Client: A lone phenylalanine sits among the helical residues of my target site, on prefoldin subunit 2 from Diacronema lutheri.

The target is: MGDEEEAQKILQRLQALKQQREMIISKITELDNEHTEHTLVIDTLQPLPPERRCFRMIGEVLVERTNVEVLQAVMQNRDMLKRAMEEFAEQLKAKERELLDHIKKHNIRQTSDIPRAQGRTEEQAEQRSASGVLV

My starting nanobody, numbered sequentially along its chain, is: DVQLVESGGGLVQAGGSLGLSCAASGTISNILYMGWYRQAPGKQREMVATSWDNGITNYADSAKGRFTISRDNAKNTVYLQMNSLKPEDTAVYYCNYYLTGGYEPGESYWGQGTQVTVSS

Consultant: That residue is the target's Phe88, which meets the binder's Trp52 and Ile56 in CDR2. Every structure and outcome here is computed, not measured.

Client: In the first round, which way does binding move with arginine in place of Thr57 and histidine in place of Tyr98?

Consultant: Sharply downward, by prediction. Tyr98 in CDR3 hydrogen-bonds to target Glu34 and His38, which the shorter histidine may not reach, while Thr57 only grazes target Gln91. The variant has no reliable pose to check.

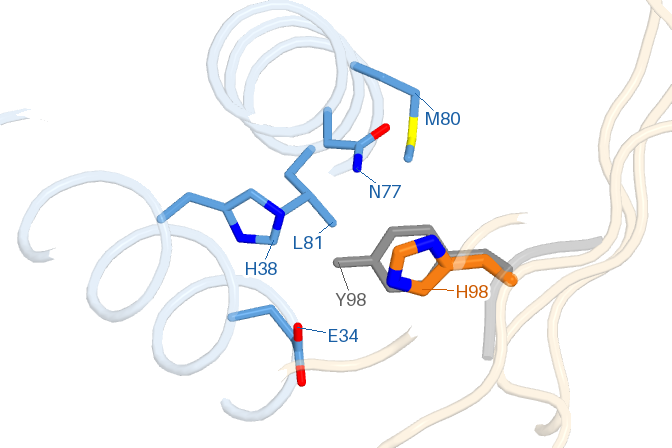
Histidine in place of Tyr98, overlaid near target Glu34 and His38, with the old side chain gray, the new orange and target residues blue. The close-ups each come from a single predicted structure, whose polar contacts are dashed; a bond that most other predictions lack is treated as absent in the text.

Client: Would arginine in place of Tyr33 and glycine in place of Trp52 change binding?

Consultant: Yes, predicted binding is far weaker, with no dependable pose. Trp52 lies against target Lys27, Leu31, Ala84 and Phe88, and glycine presumably leaves that largely greasy patch uncovered. Tyr33 only brushes target Met80.

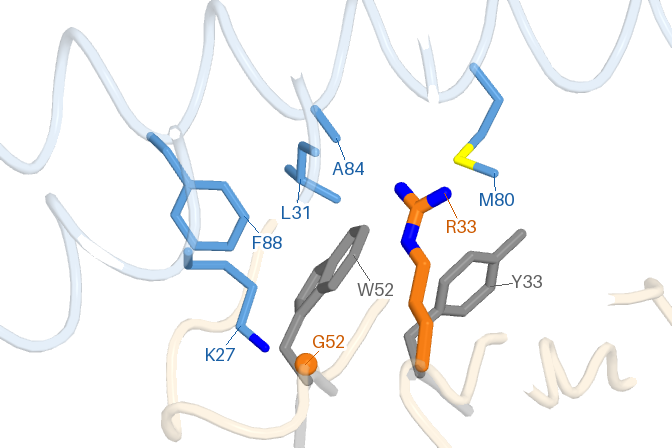
Glycine in place of Trp52 and arginine in place of Tyr33, overlaid near target Leu31, Met80 and Phe88.

Client: Does it bind better with phenylalanine in place of Pro105, histidine in place of Gly106 and asparagine in place of Ser108?

Consultant: No, it is predicted to bind far worse. Pro105 nestles against target Glu37, His38 and Val41, and Gly106's backbone bonds to target Glu34. Bulkier residues may not fit, though their placement is uncertain.

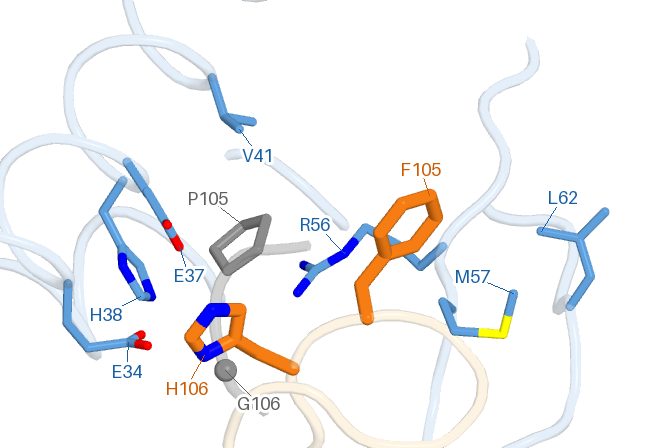
Phenylalanine in place of Pro105 and histidine in place of Gly106, overlaid near target Glu34, His38 and Val41.

Client: Is it stickier with phenylalanine in place of Tyr33, tyrosine in place of Ile56 and aspartate in place of Gly106?

Consultant: No, much less sticky as modelled, and no clear pose emerges. Tyrosine may crowd Ile56's spot against target Ile24 and Phe88, and aspartate may repel target Glu34.

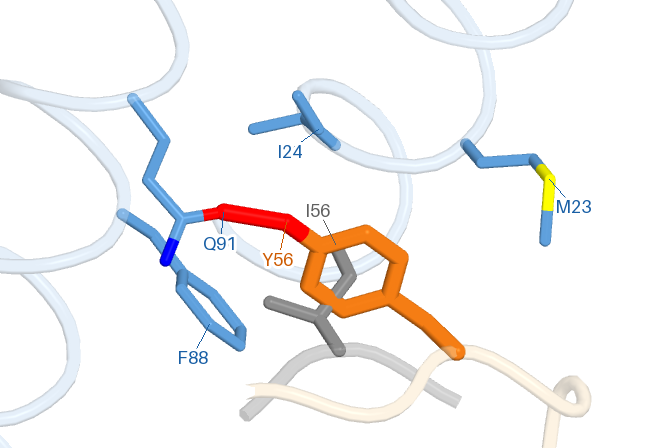
Tyrosine in place of Ile56, near target Ile24 and Phe88.

Client: Should I prioritize phenylalanine in place of Tyr33 with leucine in place of Tyr98?

Consultant: No, expected binding falls steeply, without a trustworthy pose. Leucine cannot make Tyr98's hydrogen bonds to target Glu34 and His38, though losing Tyr33's hydroxyl could also matter.

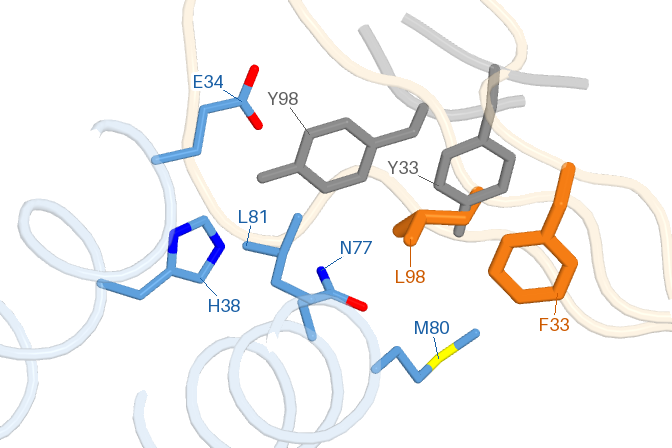
Leucine in place of Tyr98 and phenylalanine in place of Tyr33, near target Glu34, His38 and Met80.

Client: Which way does binding go with glycine in place of Leu32, tyrosine in place of Glu107 and arginine in place of Tyr109?

Consultant: Far downward in the prediction, so the starting design stays. The variant, which cannot be placed reliably, gives up Leu32's packing against target Lys27 and Glu30 and Glu107's salt bridge to target Arg56.

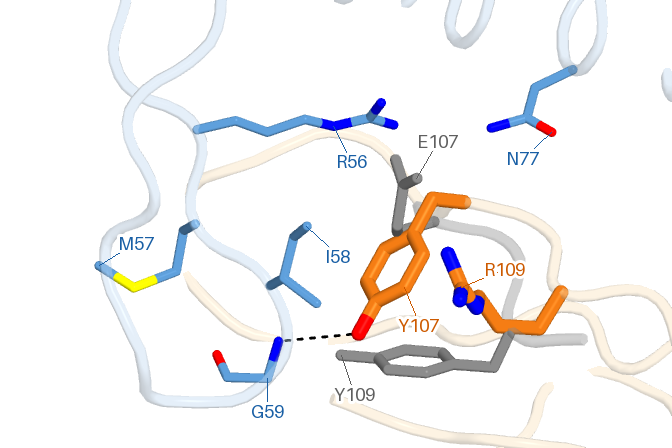
Tyrosine in place of Glu107 and arginine in place of Tyr109, near target Arg56 and Ile58.

Client: Would lysine in place of Leu32, phenylalanine in place of Asn58 and isoleucine in place of Glu104 make a difference?

Consultant: Yes, predicted binding is stronger, and this becomes the best design so far. Phe58 trades a hydrogen bond to target Gln91 for packing against target Glu87, Phe88 and Gln91. Lys32 forms a salt bridge with target Glu30, albeit near the like-charged Lys27, and position 104 shifts from target Met57 to Glu37. Aromatic packing may outweigh the hydrogen bonds lost by binder Asn54, Tyr98 and Gly106, but no mutation is tested alone.

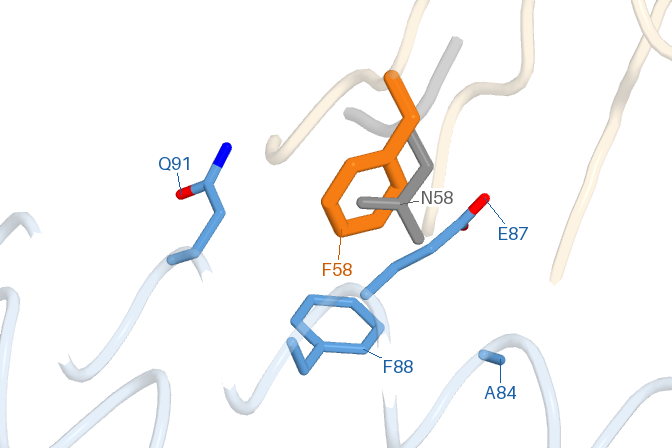
Phenylalanine in place of Asn58, near target Glu87, Phe88 and Gln91.

Client: Does that design bind better with tryptophan in place of Tyr98, lysine in place of Ile104 and asparagine in place of Ser108?

Consultant: No, far worse as computed, with no settled pose. Tyr98 now bonds to target Glu34 and fits against Asn77, Met80 and Leu81, where tryptophan may be too large. Ser108's hydrogen bond to target Asn77 is also at risk.

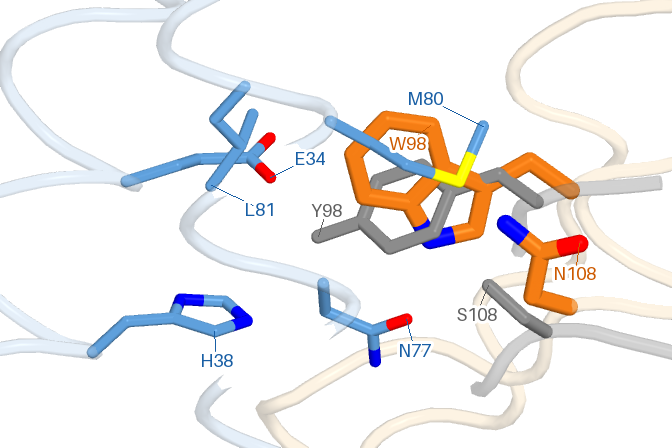
Tryptophan in place of Tyr98 and asparagine in place of Ser108, near target Glu34 and Asn77.

Client: Do serine in place of Lys32 and threonine in place of Glu107 make it stickier?

Consultant: Yes, it is predicted to be stickier, and both carry forward. Ser32 loses the salt bridge to target Glu30 but may relieve repulsion from Lys27. Thr107 holds target Arg56 by a hydrogen bond instead of a salt bridge. CDR3 seems to settle closer, as Tyr98, Thr100 and Tyr103 gain contact with target His38, Glu34 and Ile58, respectively.

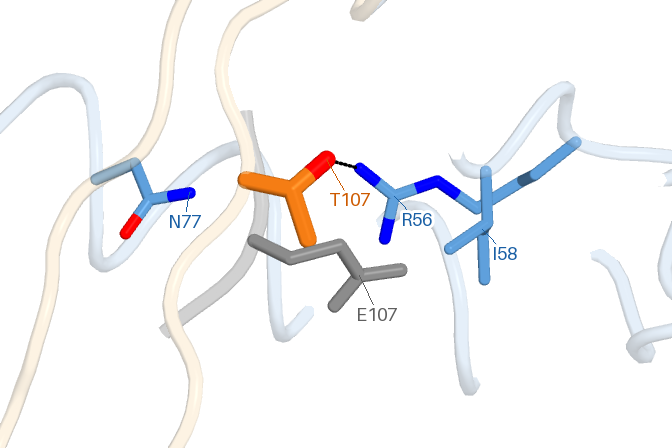
Threonine in place of Glu107, near target Arg56.

Client: Should I prioritize isoleucine in place of Phe58 with leucine in place of Tyr98?

Consultant: No, modelled binding drops heavily. The isoleucine loses target Gln91, and the leucine keeps only target Asn77, shedding Glu34, His38, Met80 and Leu81. Both seem too small to replace the rings.

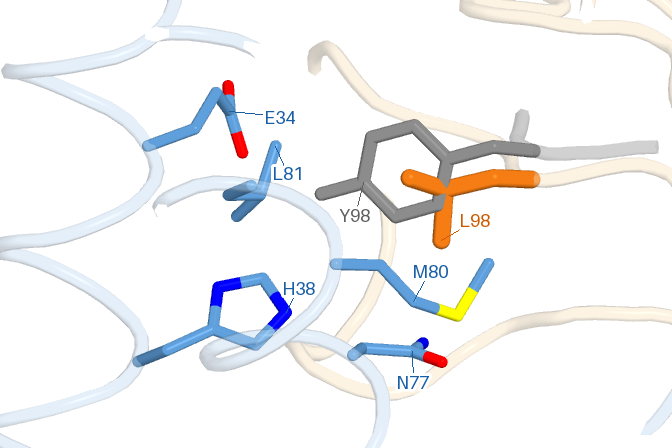
Leucine in place of Tyr98, near target Glu34, Asn77 and Met80.

Client: Where does binding head with arginine in place of Tyr98, glycine in place of Tyr103 and glutamate in place of Pro105?

Consultant: Steeply downward, by prediction. In a shifted pose, Glu105 forms salt bridges with target Arg56 and Arg65. These apparently cannot repay losses such as Tyr98's bond to target Glu34 and Tyr103's packing against target Ile58 and Gly59.

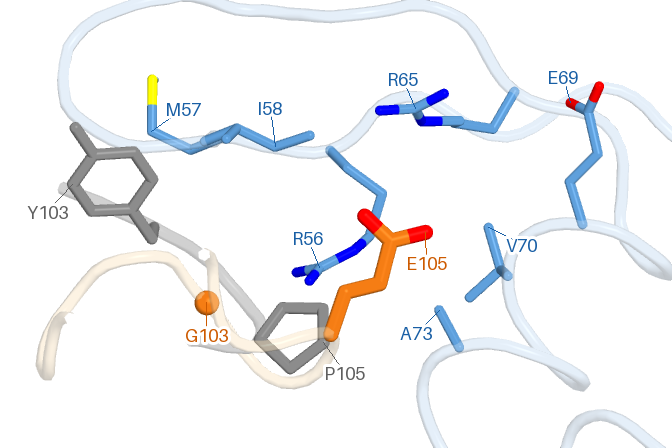
Glutamate in place of Pro105 and glycine in place of Tyr103, near target Arg56 and Arg65, with the old binder overlaid.

Client: Would it bind differently with phenylalanine in place of Tyr33 and asparagine in place of Tyr109?

Consultant: Yes, far more weakly as modelled, with no credible pose. Tyr33 rests on target Met80 and Tyr109 only skims target Ile58, so the contacts do not explain so large a loss.

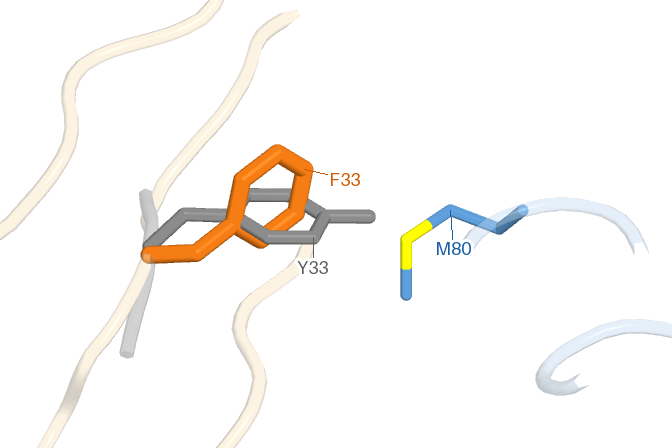
Phenylalanine in place of Tyr33, overlaid near target Met80.

Client: Is binding better with isoleucine in place of Ser32 and alanine in place of Gly106?

Consultant: No, it is predicted to be far worse, and the pose is unresolved. Gly106's backbone now bonds to target Glu34, His38 and Asn77, so even a methyl group may intrude. Isoleucine could also crowd target Lys27 and Glu30.

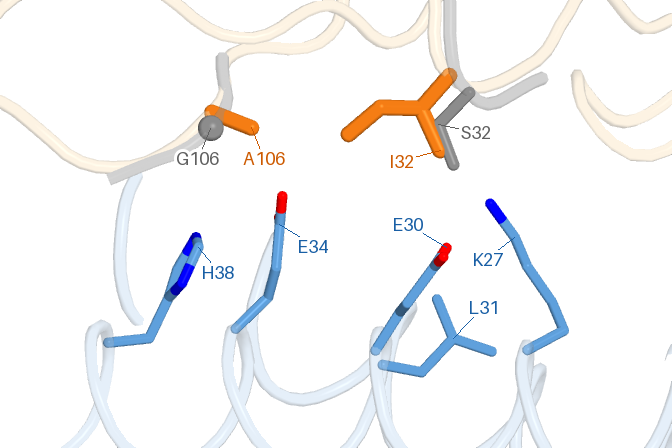
Alanine in place of Gly106 and isoleucine in place of Ser32, near target Lys27, Glu34 and His38.

Client: Is it stickier with methionine in place of Ile56, aspartate in place of Gly102 and asparagine in place of Pro105?

Consultant: No, less sticky in the prediction. Met56 adds contact with target Gln91, but Asp102 finds no steady partner and Asn105 loses proline's seat on target His38 and Val41. Binder Thr100 and Tyr103 also lose their packing, suggesting a loosened CDR3.

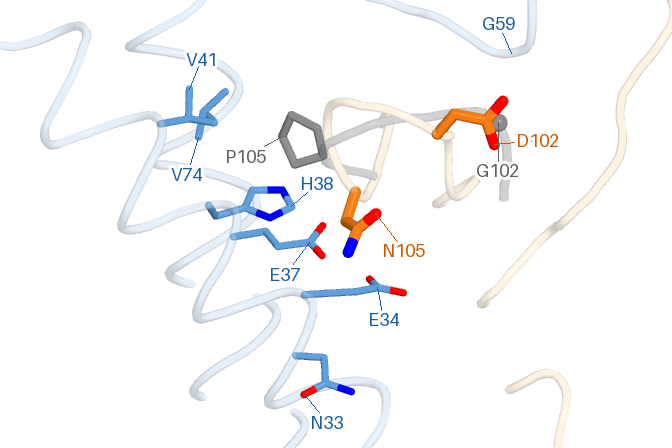
Asparagine in place of Pro105 and aspartate in place of Gly102, near target His38, Val41 and Gly59.

Client: Should I prioritize glutamine in place of Asp53, methionine in place of Asn54 and histidine in place of Tyr103?

Consultant: No, expected binding falls greatly, leaving no firm pose. Glutamine cannot keep Asp53's salt bridge to target Lys27. The other mutations may disturb Asn54's fit against target Met23 and Phe88, and Tyr103's against target Ile58.

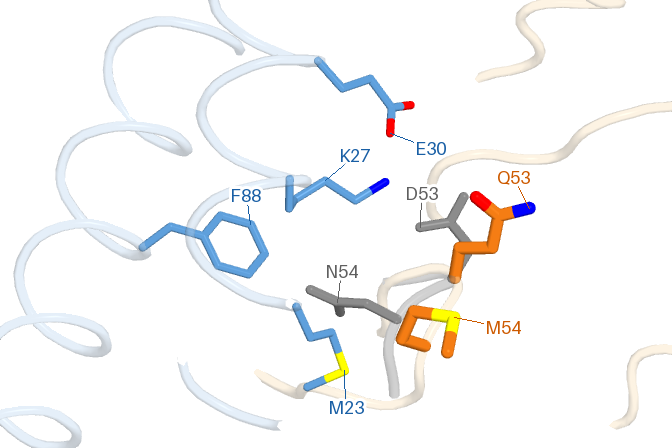
Methionine in place of Asn54 and glutamine in place of Asp53, overlaid near target Met23 and Lys27.

Client: Which direction does binding take with phenylalanine in place of Trp52, lysine in place of Asp53 and histidine in place of Ser108?

Consultant: Predicted binding deteriorates sharply. The binder adopts a different pose, with Phe52 on target Ile28 and Leu92, Lys53 on target Asp32 and His108 on target Glu22. A smaller ring and a positive charge facing target Lys27 plausibly undermine the earlier fit.

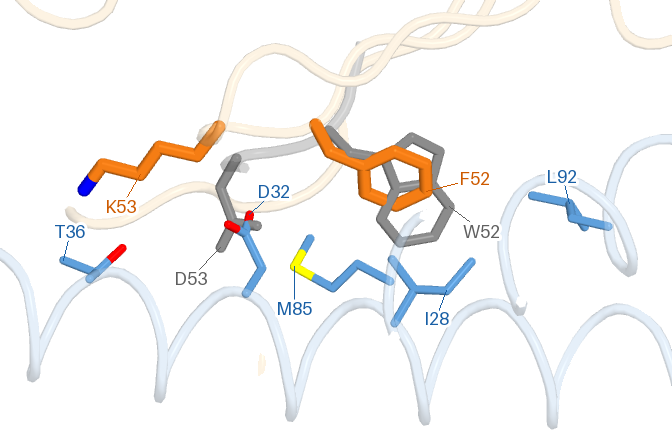
Phenylalanine in place of Trp52 and lysine in place of Asp53, near target Ile28, Asp32 and Leu92, with the old binder overlaid.

Client: Does it bind better with aspartate in place of Ile104, leucine in place of Gly106 and isoleucine in place of Thr107?

Consultant: No, far worse as computed, with no convincing pose. Leucine probably obstructs the close approach that glycine allows, and isoleucine lacks a hydroxyl for target Arg56.

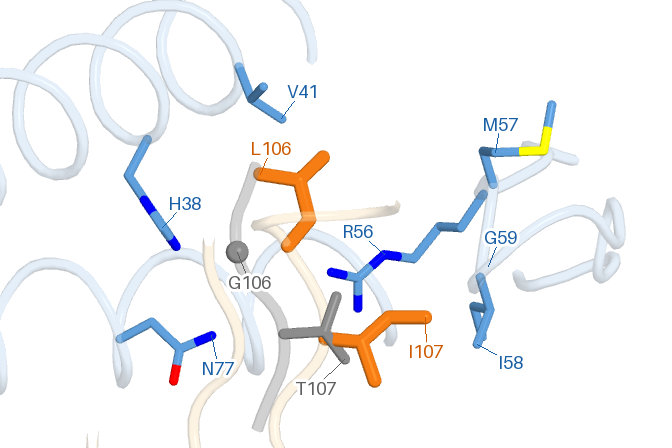
Leucine in place of Gly106 and isoleucine in place of Thr107, overlaid near target His38 and Arg56.

Client: Which design comes out best?

Consultant: The one from round nine, carrying Ser32, Phe58, Ile104 and Thr107. It is predicted to bind far better than the start, with moderate confidence in its interface.

Its sequence is: DVQLVESGGGLVQAGGSLGLSCAASGTISNISYMGWYRQAPGKQREMVATSWDNGITFYADSAKGRFTISRDNAKNTVYLQMNSLKPEDTAVYYCNYYLTGGYIPGTSYWGQGTQVTVSS

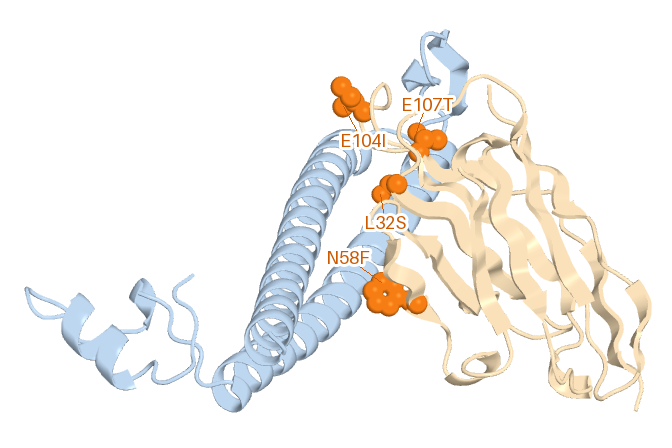
The whole complex, target pale blue and binder pale orange, with side chains that differ from the start as orange spheres.

Client: What does this target want from a binder?

Consultant: The predictions favor hydrophobic Trp52, Ile56 and Phe58 around target Phe88, with acidic Asp53 facing target Lys27. In CDR3 they favor Tyr98 for its ring and hydroxyl, Tyr103 against target Ile58, compact Pro105 and Gly106 beside target His38, and small hydroxyl residues at 107 and 108 for target Arg56 and Asn77. They disfavor replacing Tyr33, Tyr98 or Pro105, shrinking Trp52, or adding a side chain at 106. Because the mutations come in groups, each preference remains an inference.